A phenylalanine on a helix of the target, an acylphosphatase from Bdellovibrionales, lay at the center of the site this minibinder covered. All structures and binding effects described here were computed rather than measured.

Target sequence: MSLVLRHYLISGRVQGVGYRAFSQEQAESLGLKGWVRNLNSGEVEILAEGSPFALQEFEKALKEGPASSQVDGLKFVDLSDPMELSGFEVIENGEEPWRKDSFV

Starting binder sequence: MNSLLNKTREELEEEVYLLYDIYRERGANLDELLDKADEFFDKEYNRYKELGYSEEEVSVLFERRRFFKEVVKELYRRDNQ

Predicted complex (target, then binder):
Amino acid sequence: MSLVLRHYLISGRVQGVGYRAFSQEQAESLGLKGWVRNLNSGEVEILAEGSPFALQEFEKALKEGPASSQVDGLKFVDLSDPMELSGFEVIENGEEPWRKDSFV
Amino acid sequence: MNSLLNKTREELEEEVYLLYDIYRERGANLDELLDKADEFFDKEYNRYKELGYSEEEVSVLFERRRFFKEVVKELYRRDNQ
């Protein structure tokens, strides 16, 4: 299967409203691999890997969000190189956006 | 060129099966399934045009859309035997 690795930043009232659990549930139903976390900025950050169709369905769900959320923005970029991911996890909060190549 | 141009038939079929399974579980009829296929390919086309791909480079999506929709029709026909 041709897989896309996609990195998302979601802004709005998206922390403290069940957004991460919602995202995990949606990703699992679509067979996506990856993770979701809160950032200190107030954004939710997602790394997801799957088919283009699965990612398009995921994005529809992310834009709607759970009932108590309000999504003000959703940005994403596609990353090169697949990752070895198993399942879709809620992980510990981050201070800054994840970078695949963060050393120099 | 990136993965847009290098999909195998089997890879395309796997995506059709995912679309079909998701929307059939939600009760979609044939017309609704075909509309979802068109929606998917419209978004893919727009995404790659936004990334700067030429019309020639994205033209492969026309034949993939036709293939996708034919597989949807065949799956639907088999379900209704």

That phenylalanine, F53, was surrounded by L18, L19 and Y23 from the binder's first helix and F40 from its second. The first helix also reached the target's N-terminal M1 and S2, while the second ran past the target's Q56 and K60 to F76 on a strand. Each design was compared with its parent, the best design up to that point.

## Design 1: E11D, E15R, L18I

Predicted binding of the target deteriorated sharply after E11D, E15R and L18I. In the parent, E11 had rested against the target's M1 and S2, E15 against S51 and P52, and L18 against F53 and A54. The variant could not be placed reliably on the target. A shorter acid, a charge reversal and a β-branched side chain arrived together, so none could be blamed individually.

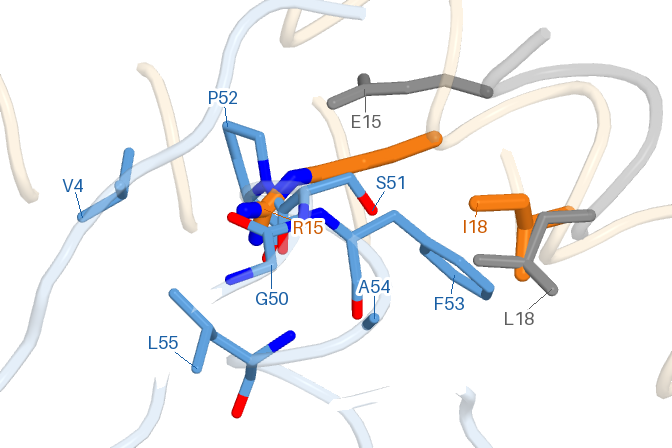
E15R and L18I laid onto the parent's pose near target S51, P52, F53 and A54, with old side chains gray, new ones orange and target residues blue. These views use one predicted model apiece and draw its polar contacts as dashes; some don't hold up in repeat predictions, and the text doesn't count them.

## Design 2: S3P

S3P likely favored complex formation. Neither serine nor proline kept contact with the target from this N-terminal loop. Elsewhere, the binder's E15 began to pack on target F53, and its R26 lost a salt bridge to target E57. Proline restricts the backbone and may have steadied the start of the binder, an indirect effect at most. This design became the parent.

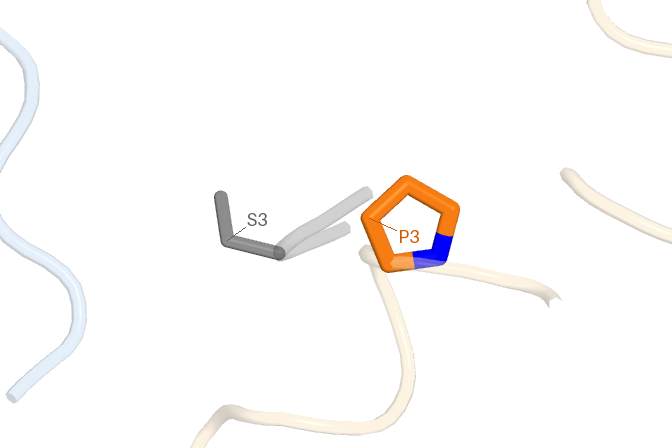
S3P, with no target residue close enough to be drawn.

## Design 3: E15Q

What E15Q did, basically, was reduce predicted binding by a large margin. E15 had lain against the target's S51 and F53 and hydrogen-bonded to the F53 backbone. With glutamine, no dependable pose emerged. Glutamine has nearly the same shape and can also accept a hydrogen bond, so the old contacts did not readily explain so large a loss.

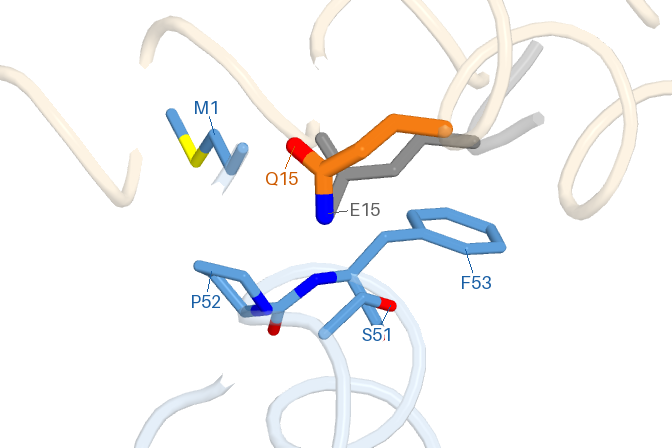
E15Q beside target M1, S51, P52 and F53.

## Design 4: E11D, E15Q, R77K

When E11D, E15Q and R77K were modeled together, the complex was stabilized. D11 kept the packing and hydrogen bonds that E11 had made with the target's M1 and S2. Q15 likewise preserved the packing on S51 and F53 and the bond to the F53 backbone. Position 77, in the binder's third helix, stayed clear of the target with either side chain.

These unchanged contacts left the gain unexplained. Since E15Q alone had fared badly, its effect evidently depended on one or both of its companions. All three mutations were carried forward.

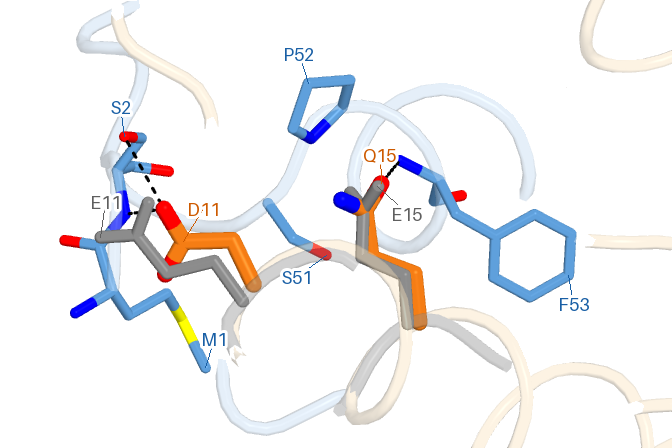
E15Q and E11D with target M1, S2, S51, P52 and F53.

## Design 5: L51Q

Under L51Q, the binder's predicted affinity moved downward. L51, in the second helix, had made no lasting contact with the target, and the glutamine only grazed target D78. The leucine may have helped the binder's own packing, but the interface offered no clear reason for the decline. The parent was kept.

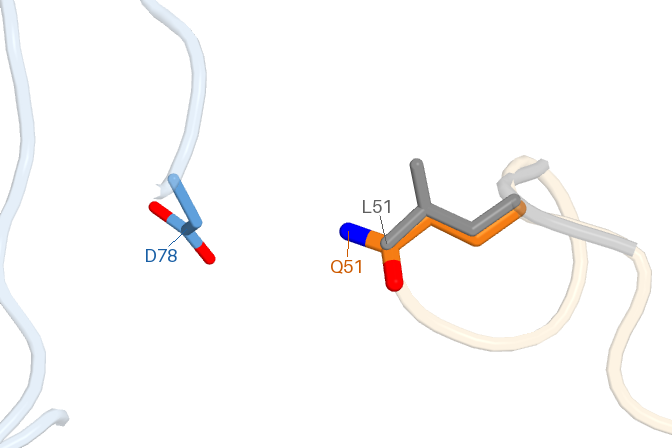
L51Q near target D78.

## Design 6: R47E

With R47E, the binder was expected to bind the target far worse. R47 had packed on the target's F76 and formed a salt bridge with D78, although it also sat near the positive R6. The glutamate held on to none of these neighbors. The binder's K43 traded its proximity to target K60 for a salt bridge with E59, which did not make up the difference. Arginine's reach and positive charge probably both mattered at this edge of the site.

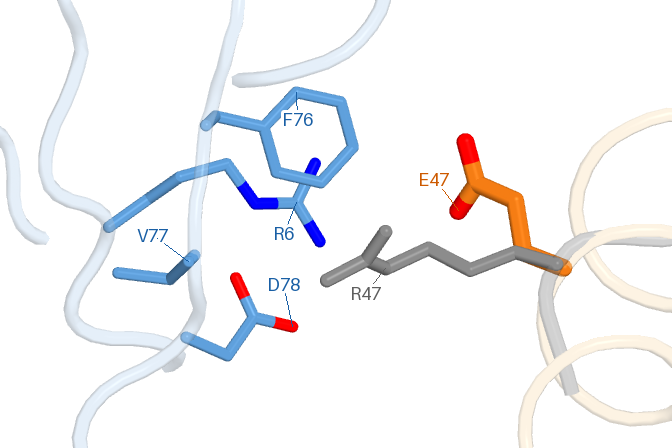
R47E with target R6, F76, V77 and D78.

## Design 7: L19I

Modeled binding deteriorated severely after L19I. L19 had packed against target F53, and the isoleucine variant had no well-defined position on the target. The two side chains are equal in size and similarly hydrophobic, but isoleucine branches next to the backbone and suits a helix less well. The fit around the F53 ring therefore seemed to depend on shape as well as hydrophobicity.

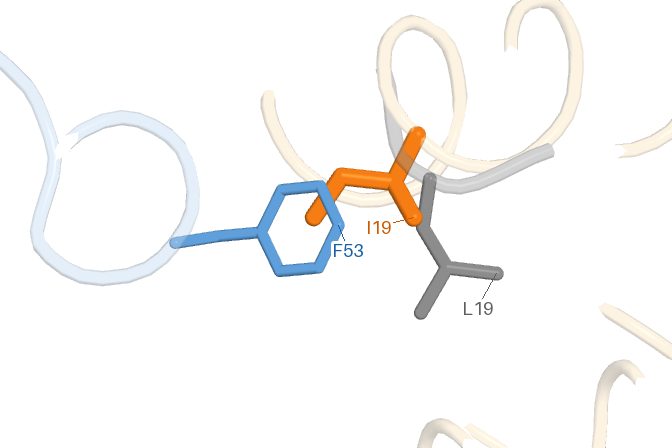
L19I laid onto the parent's pose beside target F53.

## Design 8: E44P

E44P likely disfavored complex formation, and strongly so. E44 had hydrogen-bonded to target Q56, whereas the proline variant gave no trustworthy complex. Proline cannot make that side-chain bond, and it lacks the backbone NH that a helix relies on. It may thus have distorted the second helix, which also carried the contacting residues F40, K43 and R47.

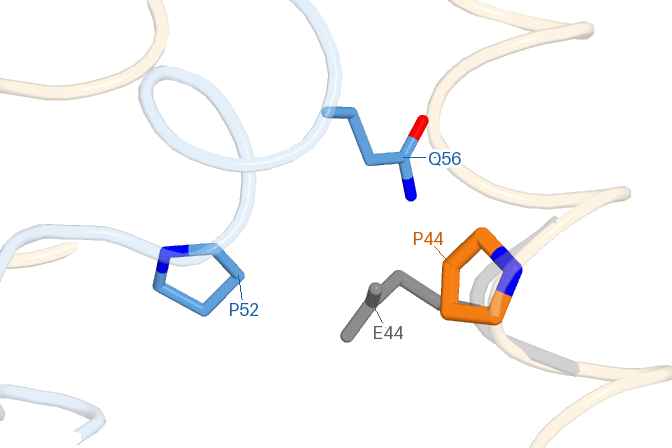
E44P laid onto the parent's pose near target P52 and Q56.

## Design 9: E39Q, F40L, K43E

The combined effect of E39Q, F40L and K43E was a steep drop in predicted binding. E39 had formed a salt bridge with target K60. F40 had covered P52, F53 and Q56, with a backbone hydrogen bond to Q56, and K43 had leaned on Q56 close to the like-charged K60. The variant's placement was too uncertain to read. Losing the salt bridge or the broad aromatic ring could have outweighed any relief of repulsion, but the mutations were not separated.

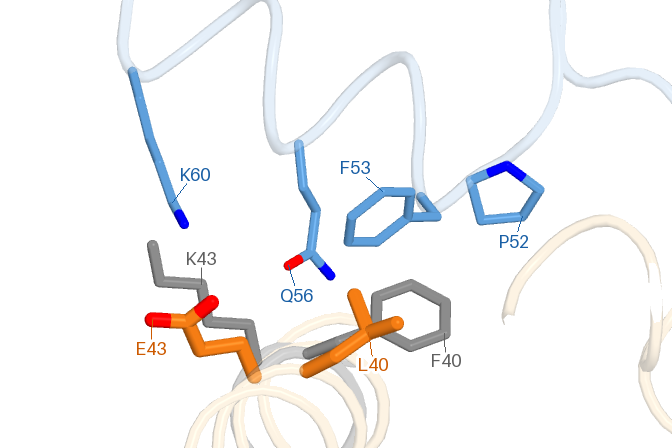
F40L and K43E laid onto the parent's pose with target P52, F53, Q56 and K60.

## Design 10: Q15R, I22V, F40H

When Q15R, I22V and F40H were modeled, the complex was heavily destabilized and no convincing pose remained. Q15 had bonded to the backbone of target F53, I22 had brushed L30, F53 and E57, and F40 had spanned P52, F53 and Q56. Arginine is bulkier than glutamine and cannot accept a hydrogen bond through its side chain, while histidine is smaller and more polar than phenylalanine. Either could have upset the cluster around F53, and a contribution from the shorter valine could not be excluded.

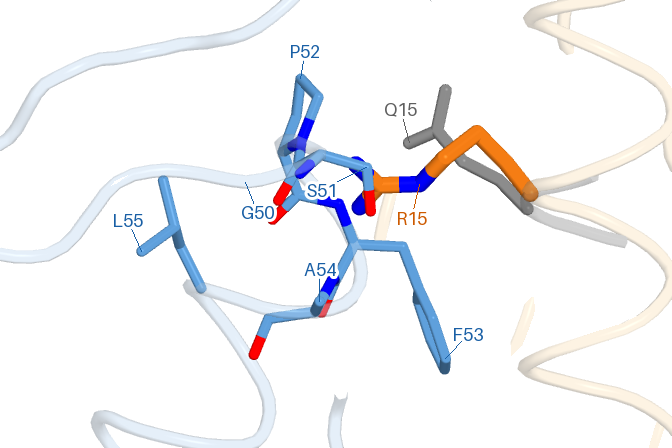
Q15R laid onto the parent's pose near target S51, P52, F53 and A54.

## Design 11: E14Q

Under E14Q, the computed affinity hardly moved. E14 had packed against target M1, and the glutamine no longer did so consistently. That contact with the end of the target chain apparently contributed little, as did the negative charge. The mutation was not carried forward.

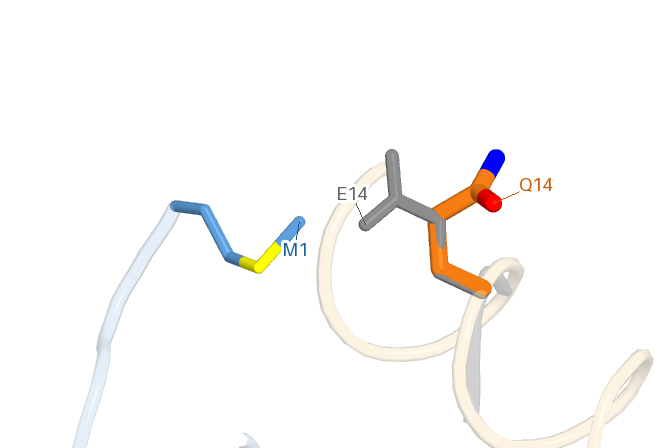
E14Q beside target M1.

## Design 12: R47Y

With R47Y, the binder was predicted to bind much more weakly. The arginine's contacts with target F76 and D78 gave way to a complex with no reliable arrangement. Tyrosine could in principle stack on F76 and would avoid repelling R6, but it cannot form a salt bridge. Together with R47E, this suggested that the position needed a long, flexible, positive side chain.

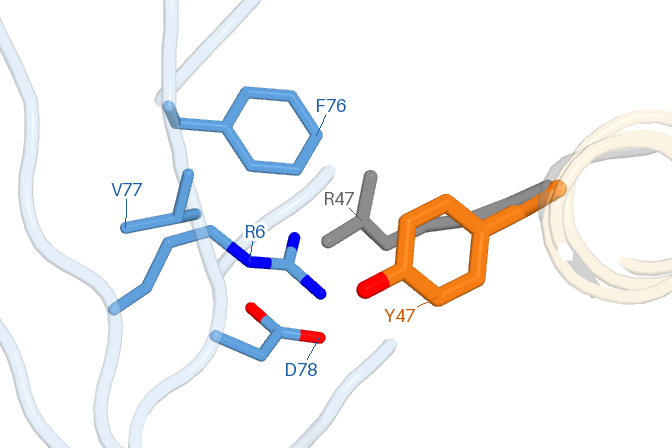
R47Y laid onto the parent's pose with target R6, F76, V77 and D78.

## Design 13: K43T

Predicted binding improved after K43T. The lysine had packed on target Q56 while holding its positive charge near target K60. Threonine kept the packing without the charge, and the binder's R47 gained a salt bridge to target E59. Relief of the repulsion, perhaps with more room for R47, was a plausible cause. This design became the parent.

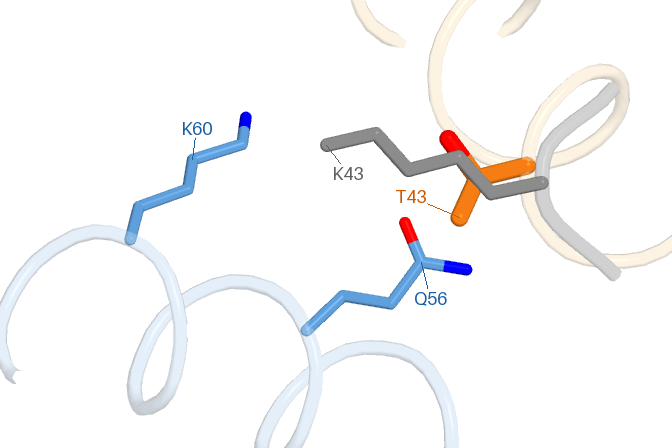
K43T with target Q56 and K60.

## Design 14: Y53Q

Y53Q likely disfavored complex formation. The binder's Y53 sat in a loop, and neither it nor the glutamine engaged the target. However, a backbone hydrogen bond between the binder's N6 and target S2 disappeared. The tyrosine may have supported the binder's fold and so helped position its N-terminal loop, though the contacts did not establish that link.

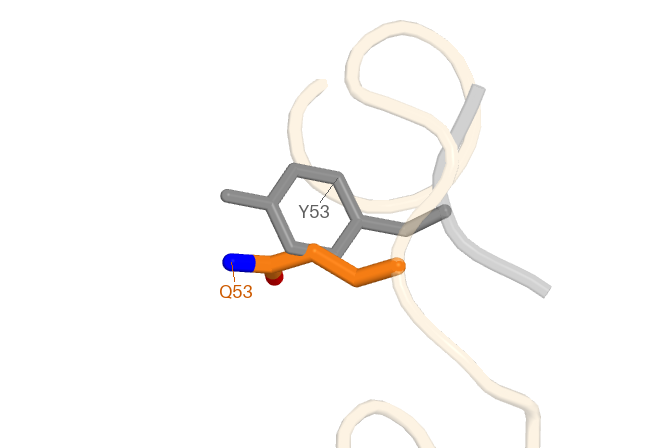
Y53Q in the binder, with no target residue within drawing range.

## Design 15: R47E

What R47E did in the parent carrying T43 was reduce predicted binding drastically. Here R47 had packed on target F76 and paired with E59, still close to R6. The glutamate lost both favorable contacts and made only glancing contact with R6. An acid might seem a natural partner for that target arginine, but no salt bridge formed in either parent.

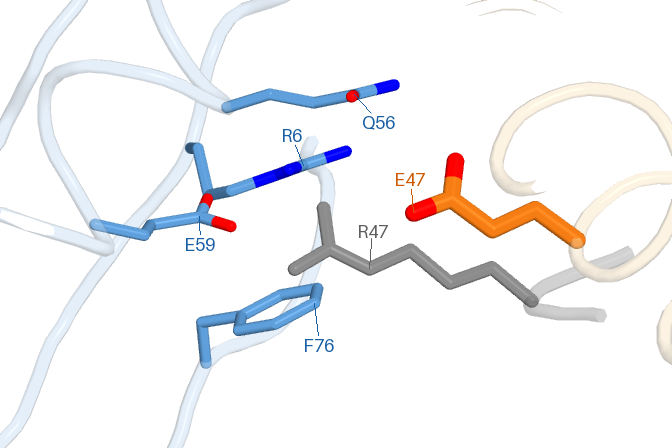
R47E with target R6, Q56, E59 and F76.

## Design 16: L4V, K7A, R47E

When L4V, K7A and R47E were modeled, the complex was destabilized, though less than with R47E alone. E47 gave up the packing on target F76 and faced E59 with a like charge instead of a salt bridge. In the binder's N-terminal loop, V4 packed on target P52, where L4 had made no stable contact. A7 only skimmed target S2, while K7 had also brushed the target's V4 and P52.

The binder's P3 gained packing on S2, and its N6 lost the backbone bond to that residue. The two loop mutations may have offset part of the damage from R47E, but their separate shares were unknown. The parent stayed.

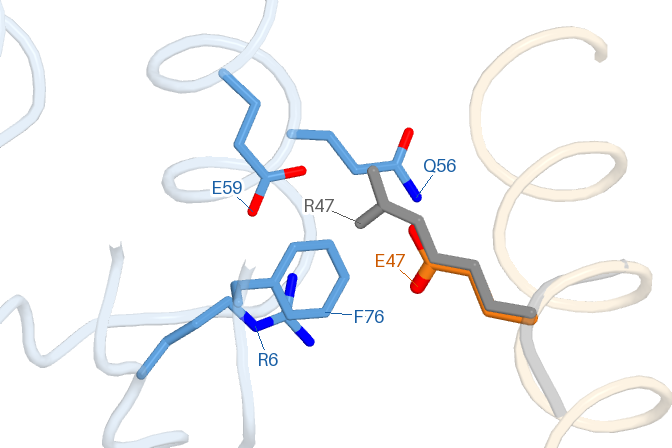
R47E among target R6, Q56, E59 and F76.

## Design 17: R26K

Under R26K, the predicted affinity stayed about where it was. R26, in the first helix, had lost its salt bridge to target E57 with S3P, and the lysine found no partner on the target either. Exchanging one basic residue for another outside the interface appeared to matter little, and the arginine was kept.

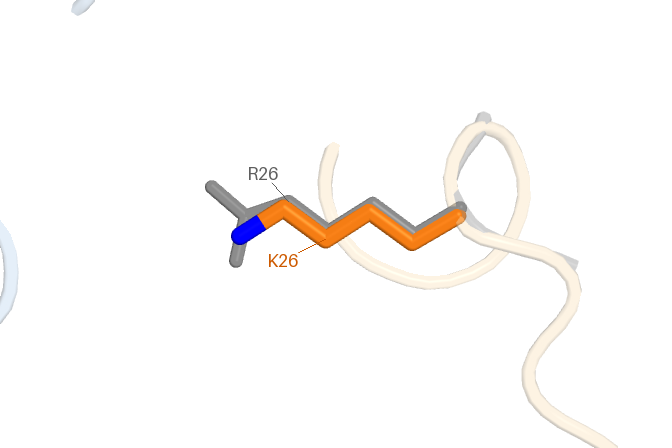
R26K, with no target residue near enough to appear.

## Design 18: Q15V, I22L, Y23D

With Q15V, I22L and Y23D, the binder was expected to bind far worse, and it had no credible pose. Q15 had packed on the target's S51 and F53 and bonded to the F53 backbone, which valine's side chain cannot do. I22 had only lightly touched L30 and F53. Y23 had packed on and hydrogen-bonded to E57, so aspartate would replace a donor with a negative charge near a target acid. The changes at 15 and 23 were both plausible causes, but neither was tested alone.

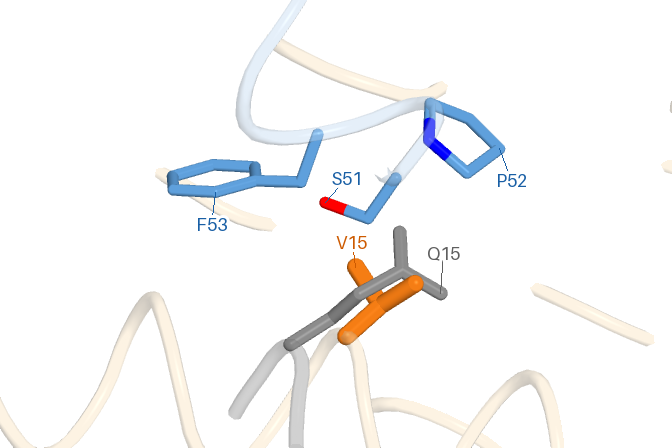
Q15V beside target S51, P52 and F53.

## Overall best and the target's preferences

The best design was design 13, which carried S3P, E11D, E15Q, K43T and R77K. It was predicted to bind far better than the starting binder, and its interface was modeled with confidence.

Final binder sequence: MNPLLNKTREDLEEQVYLLYDIYRERGANLDELLDKADEFFDTEYNRYKELGYSEEEVSVLFERRRFFKEVVKELYKRDNQ

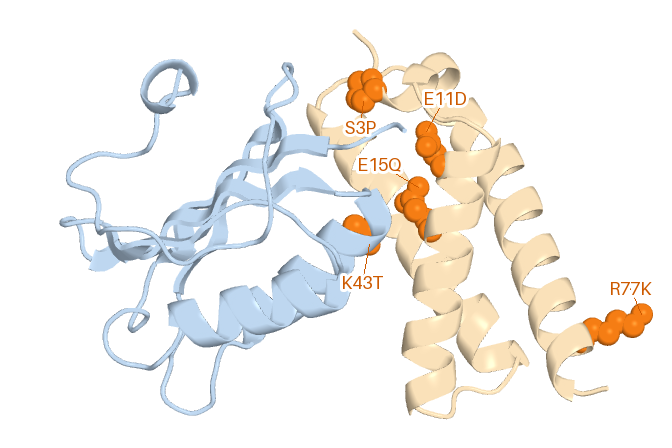
The whole final complex, with the target pale blue, the binder pale orange and the side chains that differ from the start as orange spheres.

The predictions favored a close hydrophobic fit around target F53, supplied by the binder's L18, L19 and F40. The evidence was most direct for leucine at 19, since 18 and 40 were changed only alongside other positions. Polar contacts framed this patch: D11 with the target's S2, Q15 with the F53 backbone, Y23 with E57, E39 with K60, and E44 with Q56. Glutamine at 15 was favored only in the company of D11 and K77.

On the second helix, the predictions favored a small, uncharged threonine at 43, next to target Q56 and K60, and an arginine at 47 that could lie on F76 and reach a target acid. Proline was preferred at 3, while 14 and 26 tolerated conservative swaps. They argued against glutamate or tyrosine at 47, isoleucine at 19, proline at 44, and glutamine in place of the binder's L51 or Y53, even though those two lay outside the interface.